User: The target is the low molecular weight protein arginine phosphatase from a Syntrophomonadaceae bacterium.

Target sequence: MKKLVLFICSGNTCRSPMAKGLFIKQLEERSPELKDKIEVITAGTYPNPGDTASPGAREVMEEIGIDISDHRARPVTEEMLEAADLILTMTGAHRDYLTRIYGQNDKIHSLHEFLGQDGDVLDPYGGDTDTYRACRDELRQLLEMLVDKLENELL

Starting binder: HLTLPELQRAGYALASRSEAEVDAADRAFRASPGAGTPRERRATRSAINRGKAYIDLIQEDAAAGEAHLIRFHMRMLQEPLRELR

A model of the two together, with the target as the first chain:
Amino acid sequence: MKKLVLFICSGNTCRSPMAKGLFIKQLEERSPELKDKIEVITAGTYPNPGDTASPGAREVMEEIGIDISDHRARPVTEEMLEAADLILTMTGAHRDYLTRIYGQNDKIHSLHEFLGQDGDVLDPYGGDTDTYRACRDELRQLLEMLVDKLENELL
Amino acid sequence: HLTLPELQRAGYALASRSEAEVDAADRAFRASPGAGTPRERRATRSAINRGKAYIDLIQEDAAAGEAHLIRFHMRMLQEPLRELR
């Protein structure tokens, strides 16, 4: 049975679709056995449902060969939170918001917190291409650590 | 389109009205600990908790003047209210 990993940000158009694309790519390249055990989904805390990934996010992901053009924004639901095995928010504020609405859930962590790191993945929205690229590169580094951690725990 | 002050007033009014409704549902729920299936009781507890959280968020959004969030949380509050009715 596959483990369900859920990435969450605010709009579900920038950070979480980039995180999903990066994570899947790294699983494919570095850990095909782990990839076979994982399914990845995303959602937002305040999305406009149906929005595509932002142009900046699509651009910087295309630079590294990852296509997120099929992504559509959607709100987090209680059903998603119940079904997911691991819930990774881009910020501690996202985690706290979910906990406040849906109650304590041991599966919910910020991405940095889960990896033993300080900080948050800052919102690139409204920034230029370099801002989006910096966000992508930070996520890429964190998701490499995530693959390592999950390999040790699941394999 | 409501002006921000009108939206703030609407948010506070909805929060006050809804708080009475959610509190009444919470009292009824606590008064009947054996009523309903376990699944039904979890759903009711969830709706009560979400209702209280959105009521608080609406008030905070209104105090902060965050028009987009006032509208969003007022809309989200309708779901748990419907579930409790």
């Amino acid at each position: 049975m596959k483990k369900l990993v859920l990435f969450i940000c605010s709009g579900n158009t920038c950070r979480s679709p980039m995180a999903k694309g990066l994570f899947i790519k790294q699983l494919e390249e570095r850990s095909p056995e782990l990839k076979d055990k994982i399914e990845v989904i995303t959602a937002g805390t305040y999305p406009n449902p149906g929005d595509t990934a932002s142009p900046g996010a699509r651009e910087v992901m295309e630079e590294i060969g990852i296509d997120i053009s099929d992504h559509r924004a959607r709100p987090v639901t209680e059903e998603m939170l119940e079904a997911a095995d691991l819930i990774l928010t881009m910020t501690g504020a996202h985690r706290d918001y979910l906990t406040r609405i849906y109650g304590q859930n041991d599966k919910i962590h910020s991405l940095h917190e889960f990896l033993g790191q300080d900080g948050d993945v800052l919102d690139p929205y409204g920034g230029d291409t370099d801002t989006y690229r910096a966000c992508r590169d930070e996520l890429r580094q964190l998701l490499e650590m995530l693959v390592d951690k999950l390999e040790n725990e699941l394999l | 389109h409501l002006t921000l002050p009108e939206l703030q007033r609407a948010g506070y009014a909805l929060a006050s009205r809804s708080e009475a409704e959610v509190d009444a549902a919470d009292r009824a729920f606590r008064a009947s600990p054996g009523a309903g299936t376990p699944r039904e009781r979890r759903a009711t507890r969830s709706a009560i908790n979400r209702g209280k959280a959105y009521i608080d968020l609406i008030q905070e959004d209104a105090a902060a003047g965050e028009a987009h969030l006032i509208r969003f949380h007022m809309r989200m509050l309708q779901e748990p209210l419907r579930e409790l009715r």

Advisor: All structures and binding outcomes here are computed by a model, not measured.

User: What do the binder mutations T3S and A53P do in the first step?

Advisor: They bring a large predicted loss. T3 sits in a loop with no lasting target contact, while A53, in helix 2, rests against the target's I101. The model cannot place the variant reliably. Proline disrupts helices, making it the likelier cause, though the pair leaves that unproven. Neither is kept.

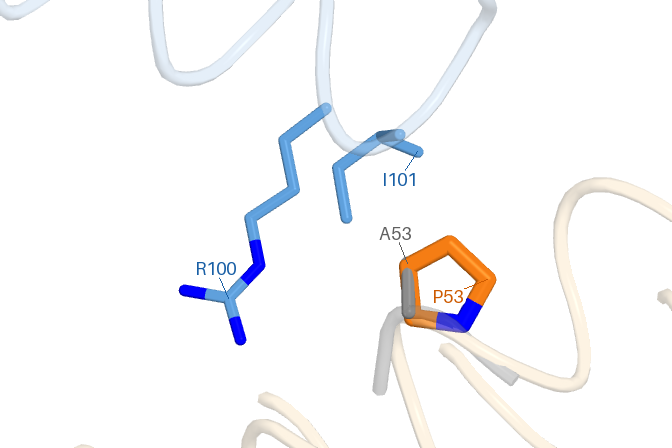
A53P beside the target's R100 and I101, with the old side chain gray, the new one orange and target residues blue. Here and below, any dashes link polar atoms that lie close in one sampled model; the text goes by what most predictions agree on, which may be fewer bonds.

User: What about L69V, in helix 3?

Advisor: Predicted binding is essentially unchanged. Valine meets the target's Y46 as leucine does, so a shorter hydrophobic side chain seems sufficient. The binder's H68 also gains a hydrogen bond to that tyrosine's backbone, without evident benefit. The starting design remains the incumbent.

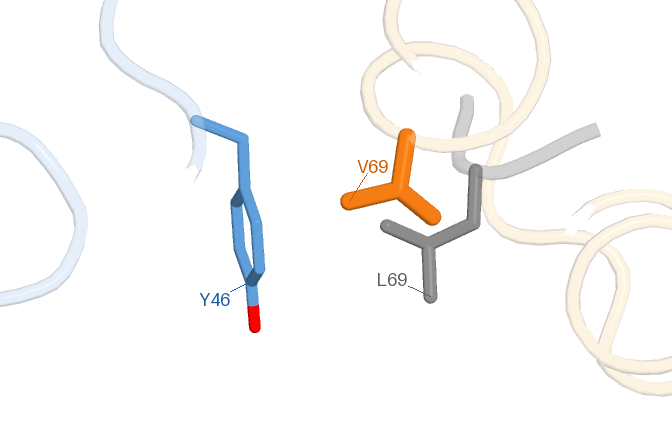
L69V with the target's Y46.

User: And L57F together with H68F?

Advisor: This variant is expected to be a much weaker binder and is dropped. In the incumbent, L57 in helix 2 lies against the target's R100 and I101, and H68 in helix 3 has no consistent contact. No dependable complex emerges, so the contacts cannot show which phenylalanine is responsible.

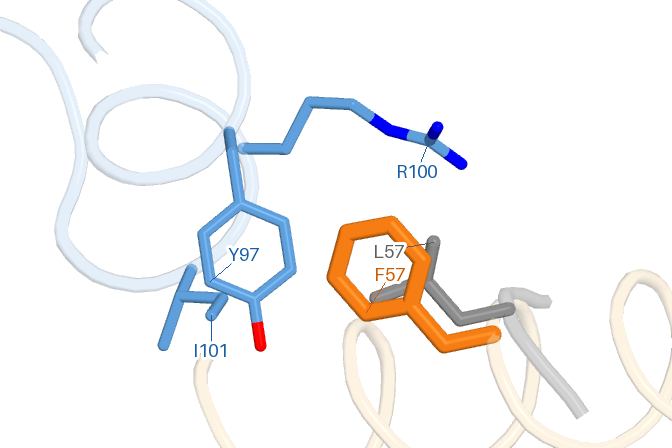
L57F with the target's Y97, R100 and I101.

User: How does Y54F fare?

Advisor: It outperforms in silico and becomes the incumbent. Both rings pack from helix 2 against the target's I101, and losing the hydroxyl may suit that nonpolar neighbor. The binder's H68 gains its hydrogen bond to the target's Y46 backbone too, but that also appears with L69V, which brings no gain.

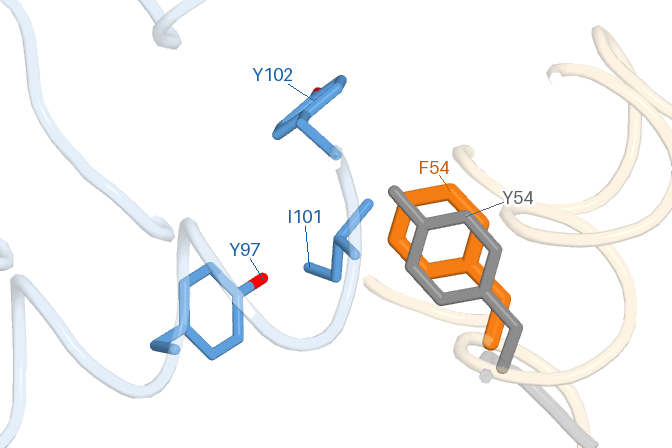
Y54F with the target's Y97, I101 and Y102.

User: What happens with L57R?

Advisor: Predicted binding is sharply reduced, so leucine stays. It nestles against the target's Y97, R100 and I101, whereas the arginine only grazes the target's Y125, with the binder docked differently. A long, positive side chain probably fits poorly on a largely hydrophobic patch beside another arginine.

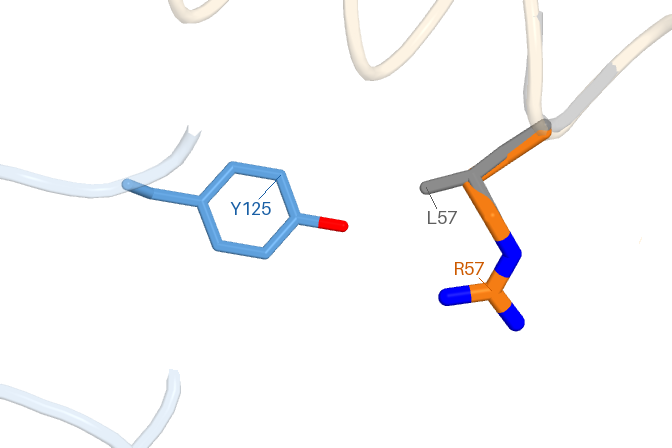
L57R with the target's Y125, the old binder laid onto the new pose.

User: Next come R50W and F72I.

Advisor: The pair underperforms badly in silico and is discarded. R50, in helix 2, forms a salt bridge with the target's E78 and packs against its I101 and Y102. F72, in helix 3, covers the target's T45, Y46, P47 and P75. The variant has no trustworthy placement. Tryptophan cannot make the salt bridge and isoleucine lacks the broad ring, so either could be the cause.

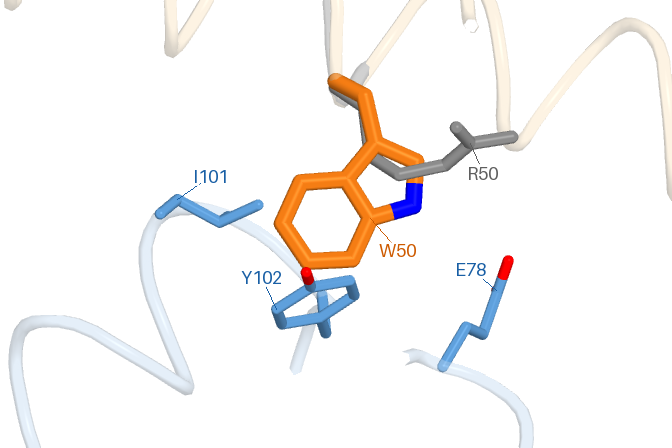
R50W with the target's E78, I101 and Y102, the variant laid onto the earlier design's pose.

User: What does H68Y do?

Advisor: It leaves predicted binding about level. Histidine hydrogen-bonds to the backbone of the target's Y46, and tyrosine reaches the backbone of both Y46 and P47. The added contact yields no clear advantage, and the incumbent stands.

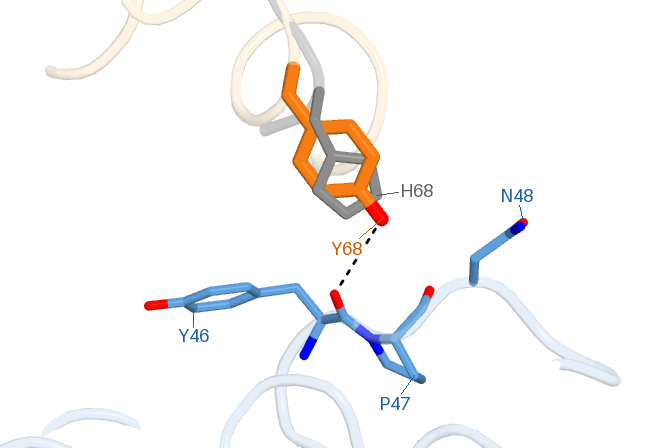
H68Y with the target's Y46, P47 and N48.

User: What about T3S with R42K?

Advisor: Predicted binding is improved, and both are carried forward. Neither the loop position 3 nor position 42 in helix 2 holds a steady target contact, before or after, so contacts do not explain the gain, and neither mutation can take the credit alone. Seeing T3S tolerated does strengthen the suspicion against proline in the first step.

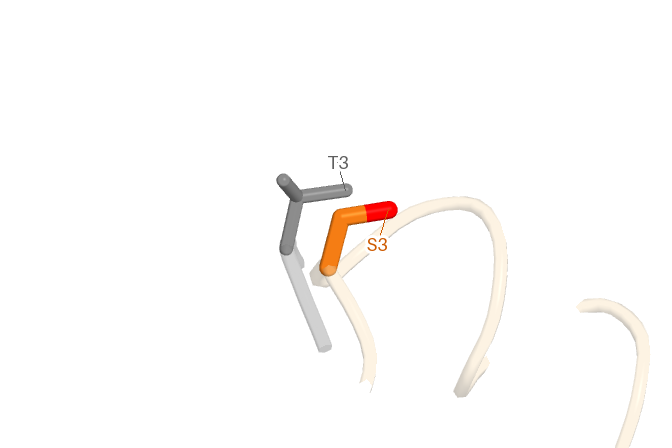
T3S, with no target residue close enough to be drawn.

User: How about A53G plus L69I?

Advisor: The result is a large predicted loss, and neither is adopted. Glycine hardly reaches the target's I101, which alanine packs against. Isoleucine keeps leucine's contact with the target's Y46, and the binder's F72 adds one with the target's P75. Since position 69 tolerates valine, suspicion falls on glycine, which removes a methyl group and tends to loosen helices, though it is not tested alone.

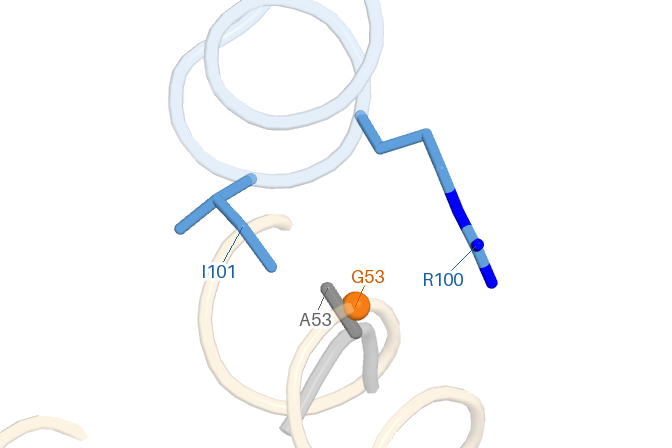
A53G with the target's R100 and I101.

User: And L57F by itself?

Advisor: It is expected to be a far weaker binder, so the incumbent holds. Leucine contacts the target's R100 and I101, and phenylalanine touches both plus Y97, but the binder's H68 loses its hydrogen bond to the target's Y46 backbone. The bulky ring may shift how the helices sit. It could also account for the loss alongside H68F.

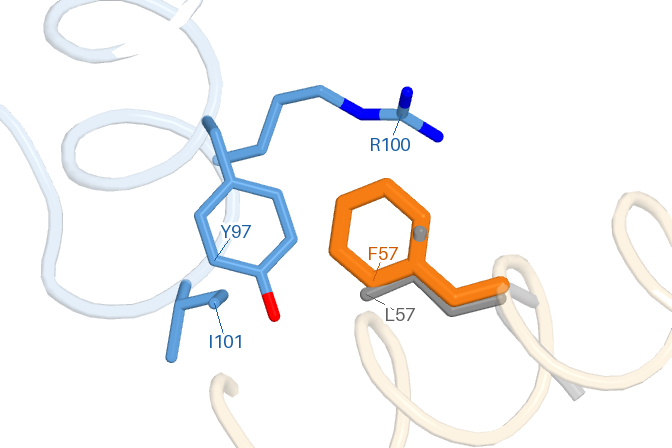
L57F with the target's Y97, R100 and I101.

User: What if R50L accompanies L57F?

Advisor: Predicted binding is again greatly reduced, and both are rejected. The model finds no convincing arrangement to replace R50's salt bridge with the target's E78 or L57's packing against its R100 and I101. Leucine cannot pair with a charge, but L57F is already damaging alone, so the cost of R50L is unknown.

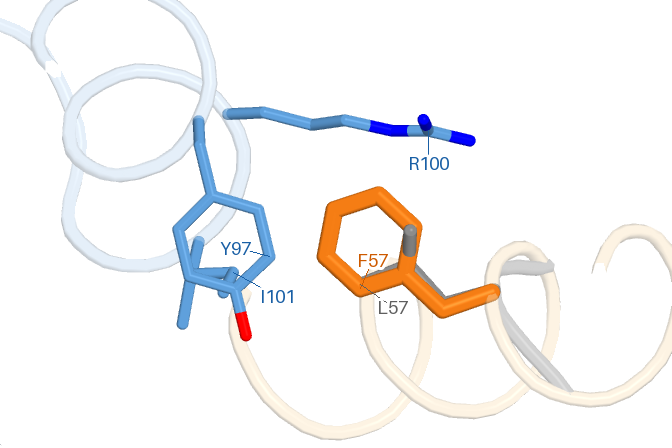
L57F with the target's Y97, R100 and I101, the variant laid onto the earlier design's pose.

User: How does L57V compare?

Advisor: It performs about like the incumbent in silico and is not kept. Valine retains leucine's contact with the target's R100 but gives up I101. Meanwhile, the binder's R50 adds packing against the target's E78, and its F72 against the target's P75. This position seems to accept shrinking more readily than enlarging.

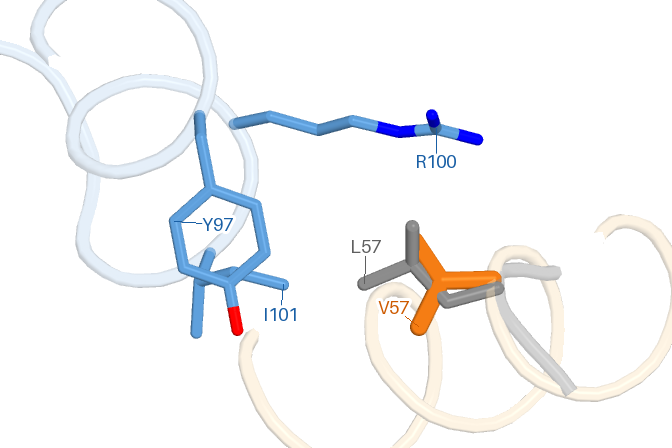
L57V with the target's Y97, R100 and I101.

User: What comes of N49R with F72M?

Advisor: The variant underperforms in silico and is set aside. In helix 2, N49 only brushes the target's I101, while arginine packs against its Y102. Methionine keeps the target's Y46 but loses F72's contacts with T45 and P47.

Elsewhere, the binder's K42 gains a salt bridge with the target's E82, and the binder's H73 and M76 pack against the target's Y97 and Y46, respectively. However, the binder's H68 and L69 let go of that Y46, and its L57 of the target's I101. A looser hold on the Y46 loop plausibly outweighs the additions, though the mutations are not separated.

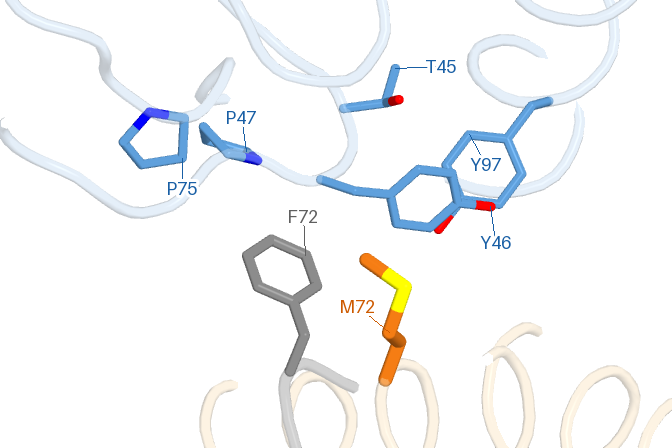
F72M with the target's T45, Y46, P47, P75 and Y97.

User: And L57I with L69V?

Advisor: There is no clear predicted gain or loss. Isoleucine preserves contact with the target's R100 and I101, and valine with its Y46. Both sites appear to accept similar aliphatic side chains, and the incumbent keeps its leucines.

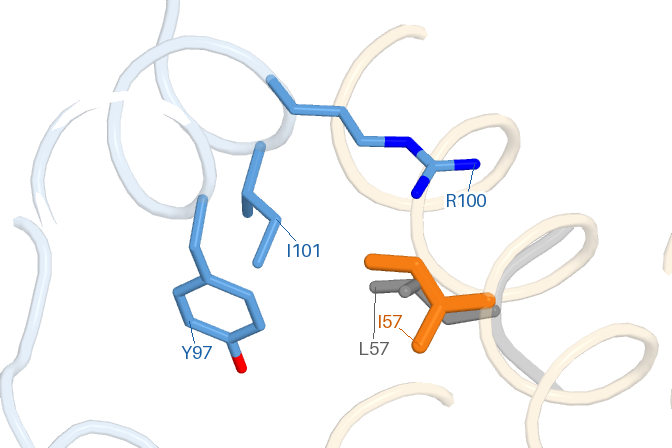
L57I with the target's Y97, R100 and I101.

User: What about H68Y combined with F72W?

Advisor: This is expected to be a stronger binder, and it becomes the incumbent. Y68 extends histidine's hydrogen bonding from the target's Y46 backbone to that of P47, and also packs against Y46. Where F72 lies on the target's T45, Y46 and P47, W72 covers Y46, P47 and P75 and hydrogen-bonds to the T45 backbone.

Tryptophan offers a wider ring and an NH donor, which should suit a loop with prolines and exposed backbone. H68Y alone is neutral on an earlier incumbent, suggesting that tryptophan or the combination matters, but F72W is not tested singly.

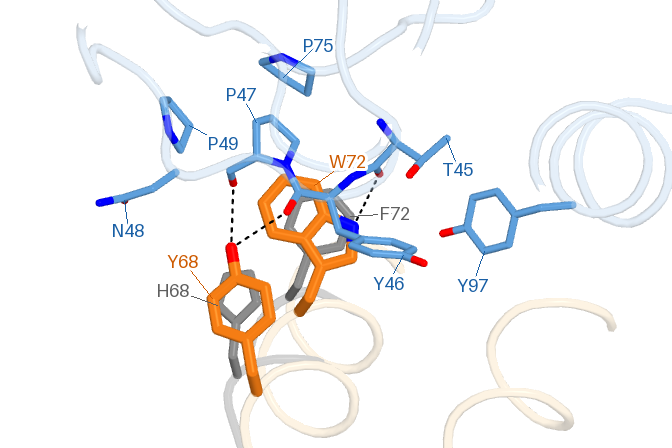
F72W and H68Y with the target's T45, Y46, P47, N48, P49, P75 and Y97.

User: What does N49Q do?

Advisor: Predicted binding stays about the same, so asparagine remains. It skims the target's I101, and the longer glutamine skims T99 through G103 without gripping any of them, which may be why little changes.

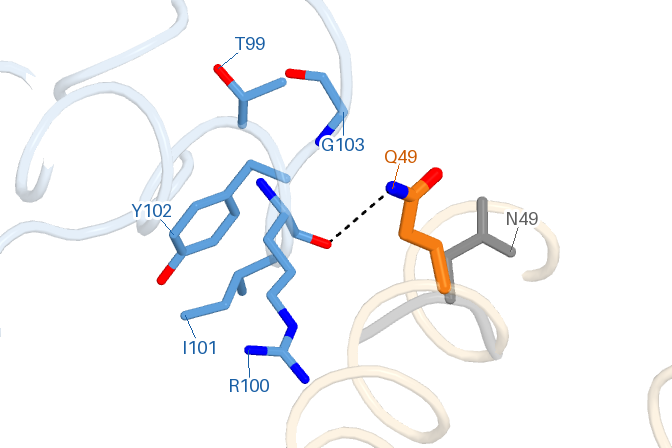
N49Q with the target's T99, R100, I101, Y102 and G103.

User: Which design is best overall?

Advisor: The one carrying T3S, R42K, Y54F, H68Y and F72W. It has a confidently modelled interface and is expected to be a much stronger binder than the start.

Final binder: HLSLPELQRAGYALASRSEAEVDAADRAFRASPGAGTPRERKATRSAINRGKAFIDLIQEDAAAGEAYLIRWHMRMLQEPLRELR

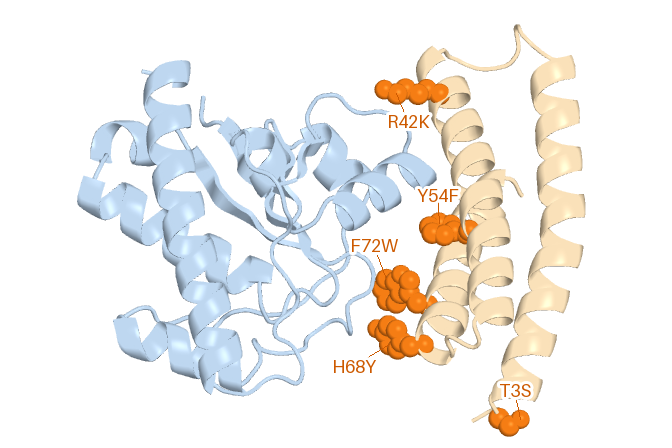
The final complex, with the target pale blue, the binder pale orange and side chains that differ from the start as orange spheres.

User: What does this target want from a binder?

Advisor: The predictions favor a close hydrophobic fit around the target's I101, supplied by binder helix 2: alanine at 53, phenylalanine over tyrosine at 54, and a modest aliphatic side chain at 57. Polar contacts flank it, with the binder's S46 and R50 engaging the target's E78, and its E60 pairing with the target's R100, though none is tested individually.

On helix 3, they favor Y68 and W72 together, aromatics that both pack against the target's T45 to P47 loop and hydrogen-bond to its backbone. Leucine or valine serves at 69, and the binder's H73 hydrogen-bonds to the target's Y97.

The clearest things to avoid are phenylalanine and arginine at binder position 57. On evidence from paired mutations only, the predictions also disfavor proline or glycine at 53, replacing R50 with a hydrophobic residue, and giving up the aromatic ring at 72.